The binder covers two neighbouring helices and their adjoining loops on a Rhodobacterales protein phosphatase, a surface rich in alanine and glycine and dotted with larger hydrophobic side chains. All structures and binding outcomes here are computed predictions, with no assay behind them.

Target, possibly a single domain: MAVLRVGGGEVSIGPCAGRGGDFAGDLVTLLTGPPDLVLSLTESAEMERVGAAGLPEALAAAGVVWRHVPVRDYGAPEAGWPDAEAAARDVLARGGHVHVHCMAGCGRSGAAVLRLMVASGEAPAAALVRLRSVRPCAVETPAQYEWATTGSVWKR

Starting 91-residue minibinder: QNFSPEEKRALRIAAEAYEKNLELIEKKIKSLGKKGEKSLVFVVDLPDGKYIVVFDISEPDYVSFYVKRRGGREAVGPIYISYKELEKYAQ

Folding the sequences together gives this model.
């Protein structure tokens, strides 16, 4: 799990809780702060396969806000992203903590974190270098980079 | 079993979570065989703060659990114990 300052707050990025076979131990680690918001980009079927289907219920029991924007592996967010971005940016603007994950915590999550950095005013190329200095695998495809640095696809 | 004072406190906290949520835990154990329902999270309110208890309920007769103070950095666990032995710490 990697951590960096974004938009006045803190972002953490990592793999899906349970991916290594210890969902309970991963939950304890995740709830250490806890984060103010968990942003999950993992598809529901992926979460089920690693024993993480109970993540929303566990977060609710601990009083942690959850936003789910499922993204196909190697894809970029589509539906639901504007609301999730607004919630994440609100938390960060107040000095709070947003945790972002997908399955591996690399491509989809890296794109989301880069998007939040750019939305907070960071220059795209410098933001990617800084993100990769703490999470080397962040942002796996050109499409993820384009989405993160230009936002939603423009109709013009 | 030679639990430390810290571990004994964690056992008492976990036992309280277990007793207060017995029907839910038993129901979830009976539904084992579905991936993703292996863990339960409870909050226990004590005079010195709130504690998070995370149970792994993968086995029907035994629990593996962690206990941490909400906002704290360190957790106690995993502790492996039968439900029968855990119940003794609630008394």
């Amino acid at each position: 799990m990697a951590v960096l300052r974004v938009g006045g707050g803190e972002v953490s990025i990592g793999p899906c809780a349970g991916r290594g076979g210890d969902f309970a131990g991963d939950l304890v680690t995740l709830l250490t702060g806890p984060p103010d918001l968990v942003l999950s980009l993992t598809e529901s079927a992926e979460m089920e396969r690693v024993g993480a289907a109970g993540l929303p219920e566990a977060l609710a029991a601990a009083g942690v806000v959850w936003r789910h924007v499922p993204v196909r592996d190697y894809g970029a967010p589509e539906a639901g992203w504007p609301d999730a971005e607004a919630a994440a940016r609100d938390v960060l603007a107040r000095g709070g903590h947003v945790h972002v994950h997908c399955m591996a915590g690399c491509g989809r999550s890296g794109a989301a974190v880069l998007r939040l950095m750019v939305a907070s005013g960071e220059a795209p190329a410098a933001a990617l270098v800084r993100l990769r200095s703490v999470r080397p695998c962040a942002v796996e495809t050109p499409a993820q980079y384009e989405w993160a640095t230009t936002g939603s696809v423009w109709k013009r | 079993q030679n639990f430390s004072p810290e571990e004994k406190r964690a056992l008492r906290i976990a036992a309280e979570a277990y007793e207060k949520n017995l029907e839910l835990i038993e129901k979830k154990i009976k539904s084992l065989g579905k991936k993703g329902e292996k863990s339960l999270v409870f909050v226990v309110d004590l005079p010195d703060g709130k504690y998070i208890v995370v149970f792994d309920i993968s086995e029907p007769d035994y629990v593996s659990f962690y206990v941490k103070r909400r906002g704290g950095r360190e957790a106690v666990g995993p502790i492996y114990i039968s439900y029968k032995e855990l119940e003794k710490y609630a008394q």

Swaps are always in the binder, and each mutant is compared with the current lead, initially this starting design.

Does Lys28→Arg + Val41→Tyr + Val54→Asp reduce affinity? Lys28, in the first helix, forms a salt bridge with target Glu57. On the strands, Val41 meets target Ala58 and Ala61, and Val54 meets target Ala24, Leu27 and Val28.

Result: Yes, predicted affinity falls. No reliable pose emerges, so explanations are tentative, but burying aspartate among hydrophobic residues is probably costly.

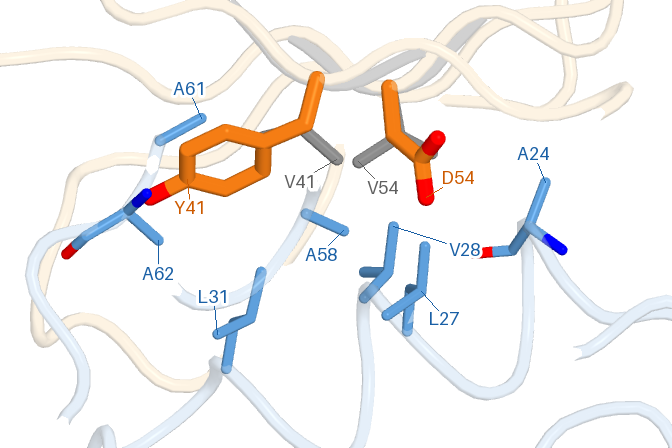
Val41→Tyr and Val54→Asp overlaid on the lead's pose near target Ala24, Val28 and Ala58, with old side chains gray, new ones orange and target residues blue. Only one of the repeated predictions is pictured each time, with dashes for its possible hydrogen bonds; the text follows the consensus of the predictions, so the two can differ.

What does Leu24→Glu + Tyr66→Ala do to affinity? Helical Leu24 has no steady contact. Tyr66, on the third strand, hydrogen-bonds to target Asp22 and covers Ala24, Gly25 and Val28.

Result: It lowers predicted affinity and leaves the pose uncertain. Alanine probably cannot cover what the ring did.

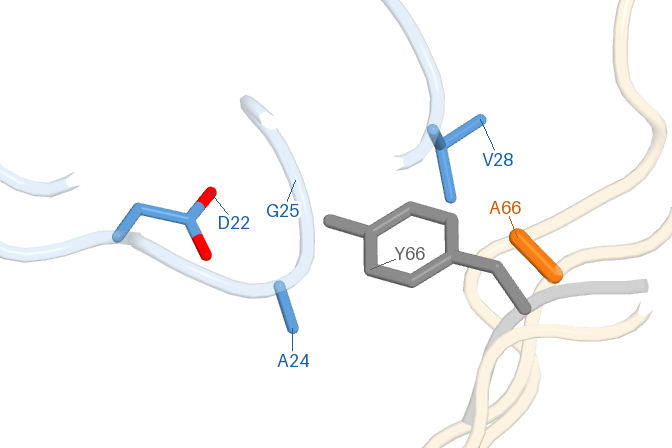
Tyr66→Ala beside target Asp22, Ala24, Gly25 and Val28.

Will the target be held less tightly after Lys35→Asp + Val43→Ser + Tyr66→Ile? Besides Tyr66, this replaces a loop lysine grazing target Glu48 and Ala53, and a first-strand valine grazing target Ala61.

Result: Yes, less tightly in the prediction, with no dependable placement. Branched isoleucine may fit the flat patch poorly.

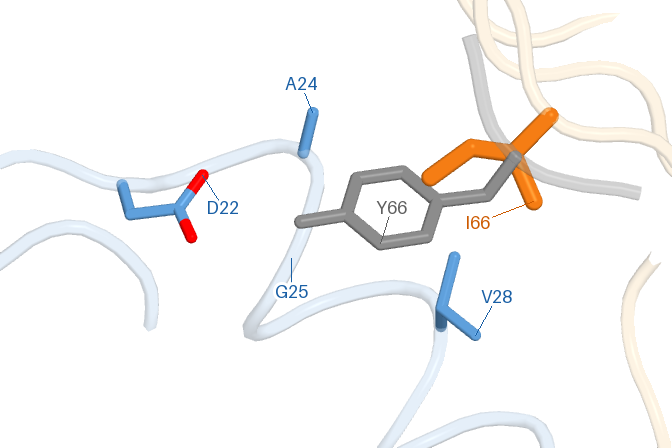
Tyr66→Ile beside target Ala24, Gly25 and Val28.

Does the binder do better with Lys28→Leu + Val41→Asp + Tyr66→Phe? These positions supply the salt bridge, the alanine contacts and the bond to target Asp22.

Result: No, predicted binding is worse and the pose unresolved. Leucine cannot form the bridge, phenylalanine lacks the hydroxyl, and aspartate suits alanines poorly; any could matter.

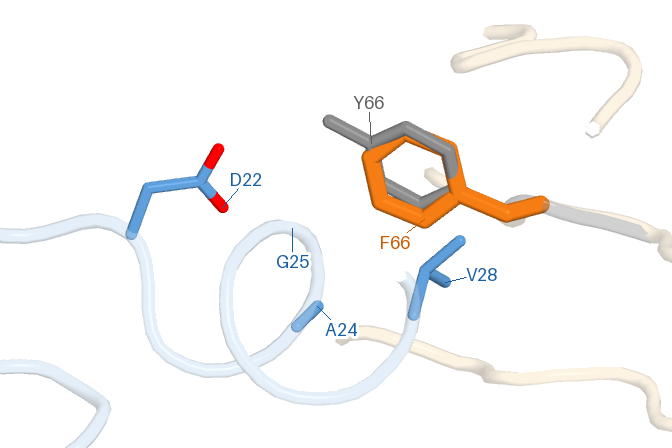
Tyr66→Phe overlaid on the lead's pose near target Asp22 and Val28.

Does Val41→Tyr + Arg73→Tyr + Ala75→Leu reduce affinity? Val41 faces the target's alanines, while loop residues Arg73 and Ala75 brush target Thr32 and Val28, respectively.

Result: Yes, computed affinity drops, without a trustworthy pose. Tyrosine may be too bulky at 41.

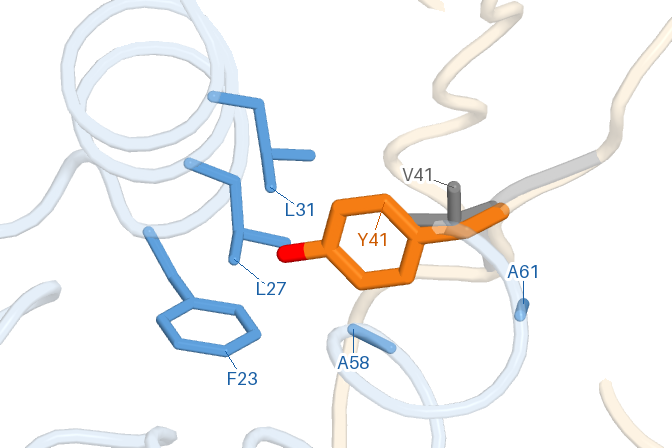
Val41→Tyr overlaid on the lead's pose near target Leu27, Ala58 and Ala61.

What does Ala15→Arg + Val41→Ser do to affinity? Helical Ala15 makes no lasting contact, whereas Val41 rests on target Ala58 and Ala61.

Result: It lowers predicted affinity, and docking is uncertain. Serine offers less nonpolar surface, though arginine could also disturb the binder's fold.

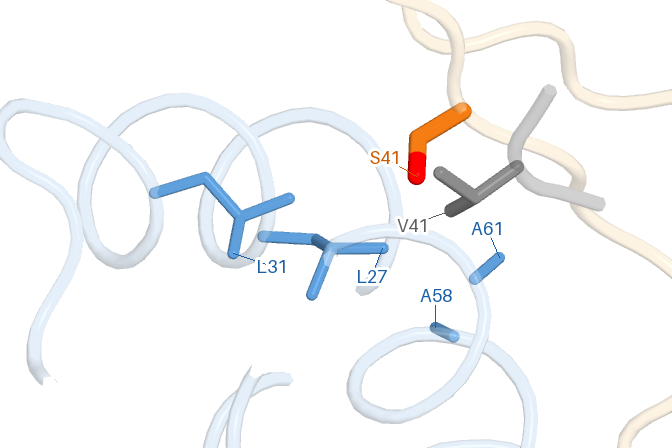
Val41→Ser beside target Ala58 and Ala61.

Will binding be looser after Lys35→Arg + Tyr66→Ile? Lys35 skims target Glu48 and Ala53, and Tyr66 lies across the target helix carrying Gly25.

Result: Yes, it is predicted to be looser, with no settled pose. Since arginine keeps the charge, losing tyrosine is the likelier cause.

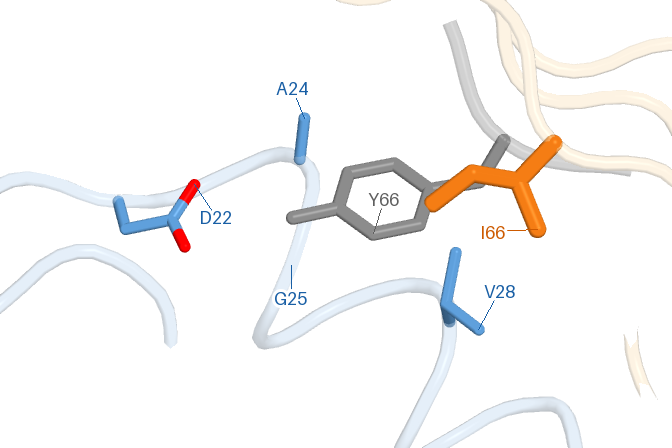
Tyr66→Ile beside target Asp22, Gly25 and Val28.

Does the binder do better with Tyr66→Glu + Lys68→Glu? Both third-strand residues touch target Val28, and Lys68 also reaches target Thr32.

Result: No, modelled binding is worse and the placement doubtful. Two carboxylates would face largely nonpolar surface, one near negatively charged target Asp22.

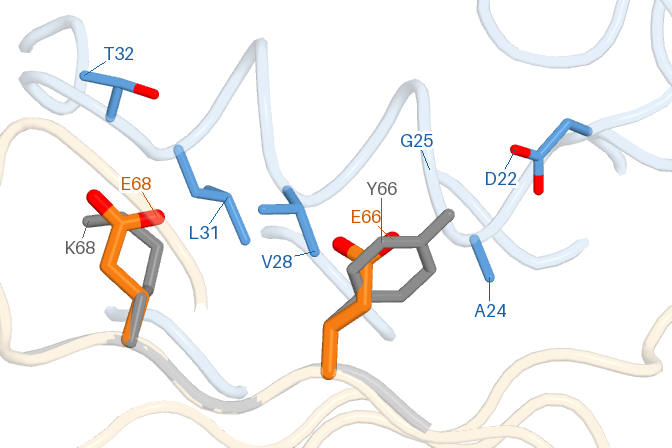
Tyr66→Glu and Lys68→Glu overlaid on the lead's pose near target Asp22, Val28 and Thr32.

Does Lys35→Met + Val41→Ile + Tyr66→Val reduce affinity? Lys35 is peripheral, while Val41 and Tyr66 each rest on a different target helix.

Result: Yes, predicted affinity decreases, and no convincing complex forms. All three replacements are hydrophobic, suggesting that shape matters too.

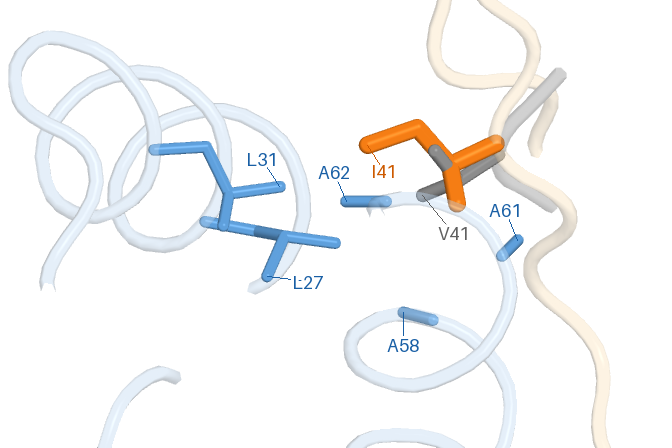
Val41→Ile beside target Leu31, Ala58 and Ala61.

What does Gly36→Ser + Tyr66→Met + Arg70→Met do to affinity? Alongside Tyr66, two loop residues change: Gly36 shares a backbone hydrogen bond with target Gly54, and Arg70 grazes target Ala62.

Result: It lowers computed affinity, leaving no firm pose. Serine may strain the loop, and flexible methionine may replace a ring poorly.

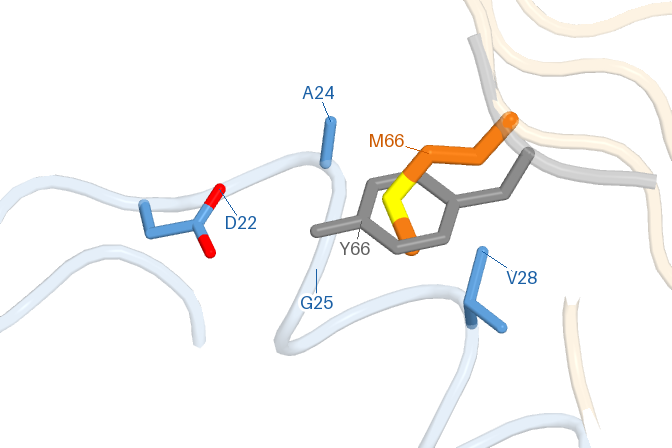
Tyr66→Met beside target Ala24, Gly25 and Val28.

Will the target be held less tightly after Val41→Ile + Tyr66→Phe? Val41 contacts target Ala58 and Ala61, and Tyr66 bonds to target Asp22.

Result: Yes, less tightly by prediction, with the pose in doubt. One added carbon and one lost hydroxyl suffice, though their effects cannot be separated.

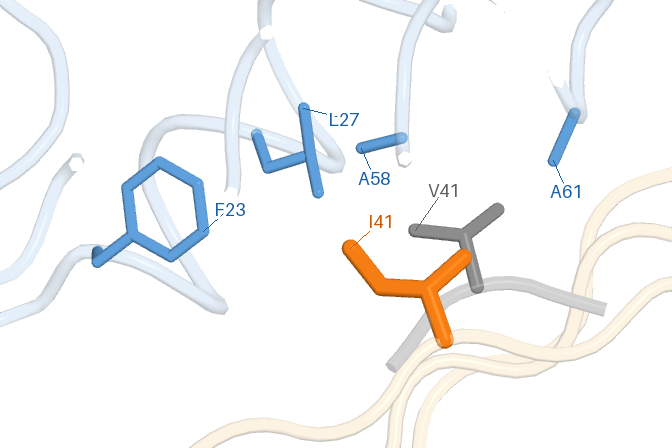
Val41→Ile beside target Leu27, Ala58 and Ala61.

Does the binder do better with Lys35→Glu + Gly36→Val + Ala75→Leu? Gly36 bonds to the backbone of target Gly54, while Lys35 and Ala75 brush target Glu48 and Val28, respectively.

Result: No, predicted binding is worse, without a credible pose. Valine may distort the loop, and glutamate may repel target Glu48.

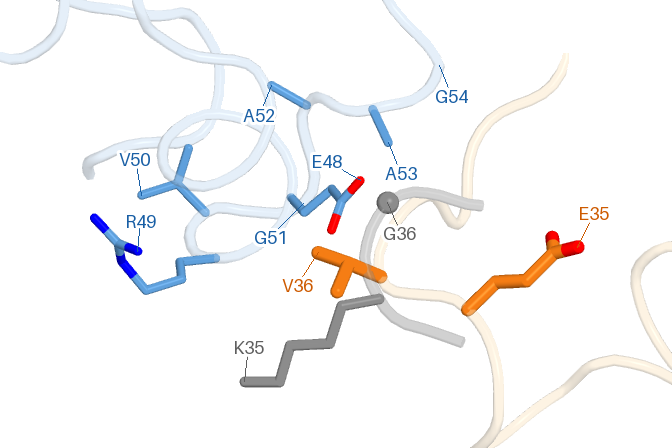
Gly36→Val and Lys35→Glu overlaid on the lead's pose near target Glu48, Ala53 and Gly54.

Does Glu37→Ser + Ser39→Val reduce affinity? Loop residue Glu37 has no steady partner, and Ser39, on the first strand, touches target Phe23.

Result: No, predicted affinity rises greatly, and this mutant becomes the current lead. Val39 contacts target Phe23 and Ala24, while Ser37 grazes target Phe23 and Gly54. Valine suits both a strand and nonpolar neighbours, a plausible reason, though the swaps share credit. Val54 loses target Leu27, and Tyr66 loses its bond to target Asp22, so that bond appears dispensable here.

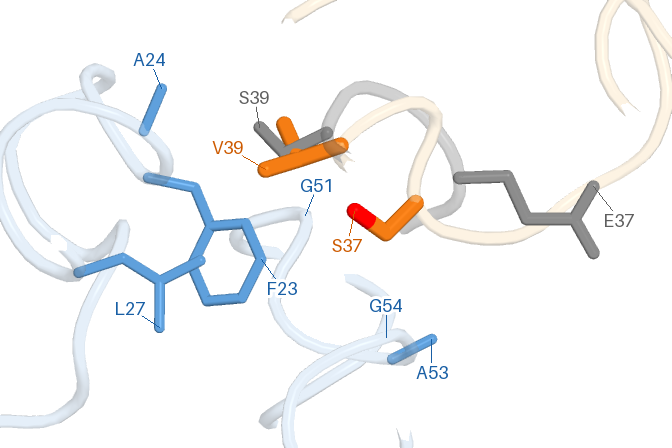
Ser39→Val and Glu37→Ser beside target Phe23, Ala24 and Gly54.

What does Val39→Asn + Val41→Ile + Lys68→His do to affinity? The valines cover target Phe23, Ala24, Ala58 and Ala61, and Lys68 now hydrogen-bonds to the backbone of target Thr32.

Result: It lowers predicted affinity sharply, and the pose becomes unreliable. Polar asparagine probably suits target Phe23 poorly, and isoleucine may crowd position 41.

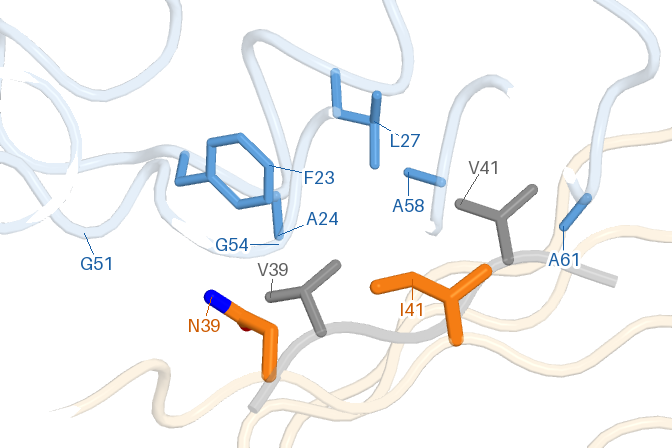
Val41→Ile and Val39→Asn beside target Phe23, Ala24, Ala58 and Ala61.

Will binding be looser after Glu23→Lys + Lys35→Pro + Lys68→Phe? Helical Glu23 has no steady contact, Lys35 skims target Glu48, and Lys68 bonds to target Thr32.

Result: No, it is predicted to be far tighter, making this the current lead. Phe68 spreads over target Val28, Leu31 and Thr32, and that hydrophobic burial probably contributes. Lys23 and Pro35 make no lasting contacts but could help indirectly. Val43 takes over target Ala61 from Val41, Arg70 leaves target Pro34, and Asp56 settles on target Ala24, near the like charge of target Asp22.

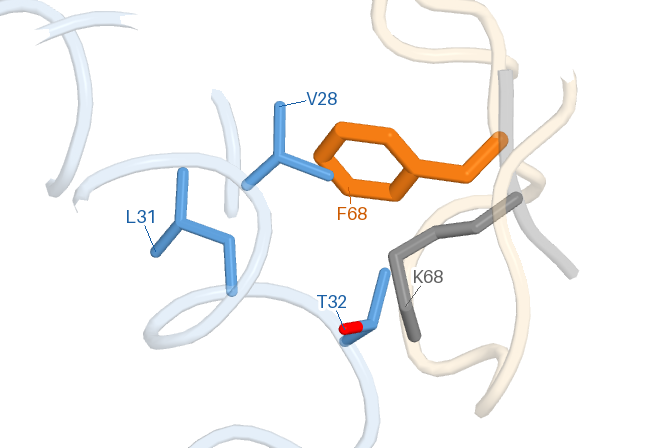
Lys68→Phe beside target Val28, Leu31 and Thr32.

Does the binder do better with Phe68→Ile + Gly72→Trp? Phe68 covers target Val28, Leu31 and Thr32, and loop residue Gly72 shares a backbone hydrogen bond with target Gly33.

Result: No, modelled binding is worse. Ile68 keeps the same partners, but Trp72 loses the bond and merely brushes target Thr32, making it the likelier culprit. Neighbouring contacts shift too, with Val54 leaving target Ala24.

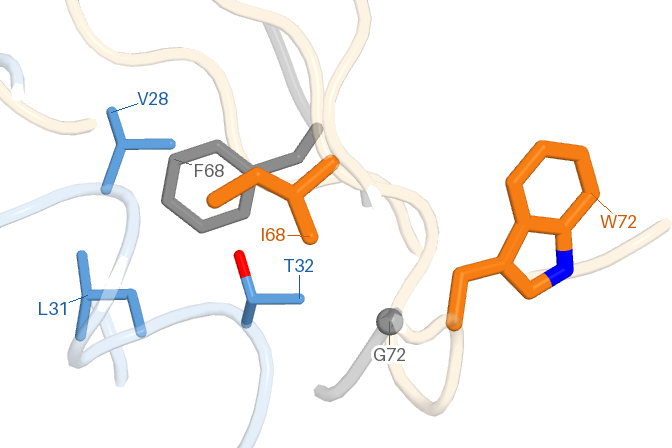
Phe68→Ile and Gly72→Trp beside target Val28, Leu31 and Thr32.

Does Val39→Thr + Phe68→Leu reduce affinity? Val39 rests on target Phe23 and Ala24, and Phe68 on target Val28, Leu31 and Thr32.

Result: No, predicted affinity holds about steady, and the lead is unchanged. Thr39 loses target Ala24 and Leu68 loses target Val28, but Ile52 gains target Ala62 and Val54 regains target Leu27, perhaps compensating. Threonine preserves valine's branched shape, and leucine stays hydrophobic.

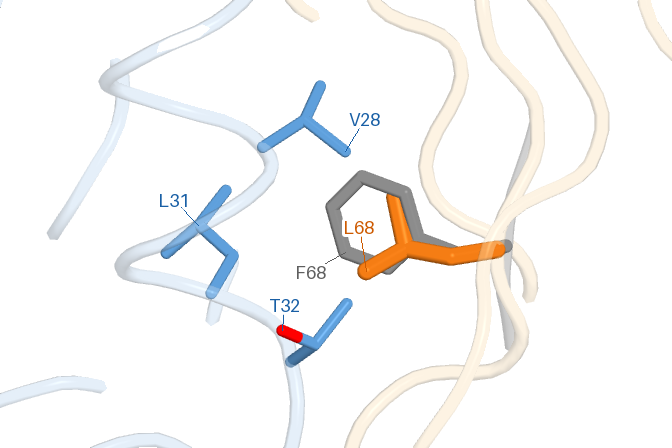
Phe68→Leu beside target Val28, Leu31 and Thr32.

What does Tyr66→Lys + Arg73→Gln + Ala75→Gly do to affinity? Tyr66 covers target Ala24, Gly25 and Val28. Arg73 grazes target Thr32 and Gly33, and Ala75 grazes target Val28 and Thr32.

Result: It lowers predicted affinity greatly. Lys66 retains only target Val28, Gln73 brushes target Thr32, and Gly75 loses contact. Val41 and Ile52 reach target Leu31, but this apparently cannot offset the ring's lost coverage.

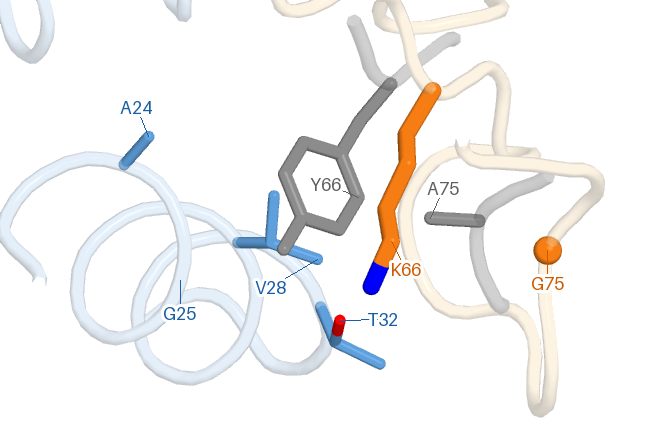
Tyr66→Lys and Ala75→Gly beside target Ala24, Gly25, Val28 and Thr32.

The best design carries Glu23→Lys + Lys35→Pro + Glu37→Ser + Ser39→Val + Lys68→Phe. It has a confidently modelled interface and far stronger predicted binding than the start.

Final sequence: QNFSPEEKRALRIAAEAYEKNLKLIEKKIKSLGKPGSKVLVFVVDLPDGKYIVVFDISEPDYVSFYVFRRGGREAVGPIYISYKELEKYAQ

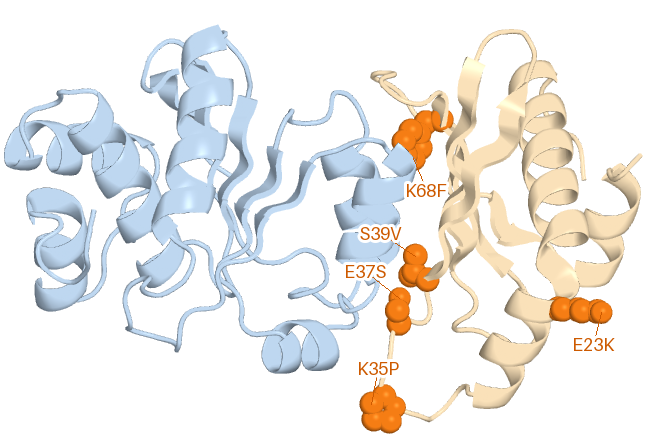
The final complex, with the target pale blue, the binder pale orange and changed side chains as orange spheres.

The predictions favor a mostly hydrophobic sheet laid across the target's two helices. Binder position 39 suits a small branched residue, valine or threonine, against target Phe23. Val41, Val43 and Ile52 cover target Ala58 and Ala61, while Val54 meets target Ala24 and Val28. Tyrosine is favored at 66, over target Ala24, Gly25 and Val28, and phenylalanine or leucine at 68, against target Leu31 and Thr32. At the edge, Arg70 rests on target Ala62, and Gly72 bonds to the backbone of target Gly33.

The predictions disfavor acidic residues at binder positions 41, 54, 66 and 68, and replacing Gly36 or Gly72. Every mutant altering Val41 or Tyr66 also fared worse, even with conservative swaps. Because swaps always came in groups, these preferences remain inferences about the individual positions.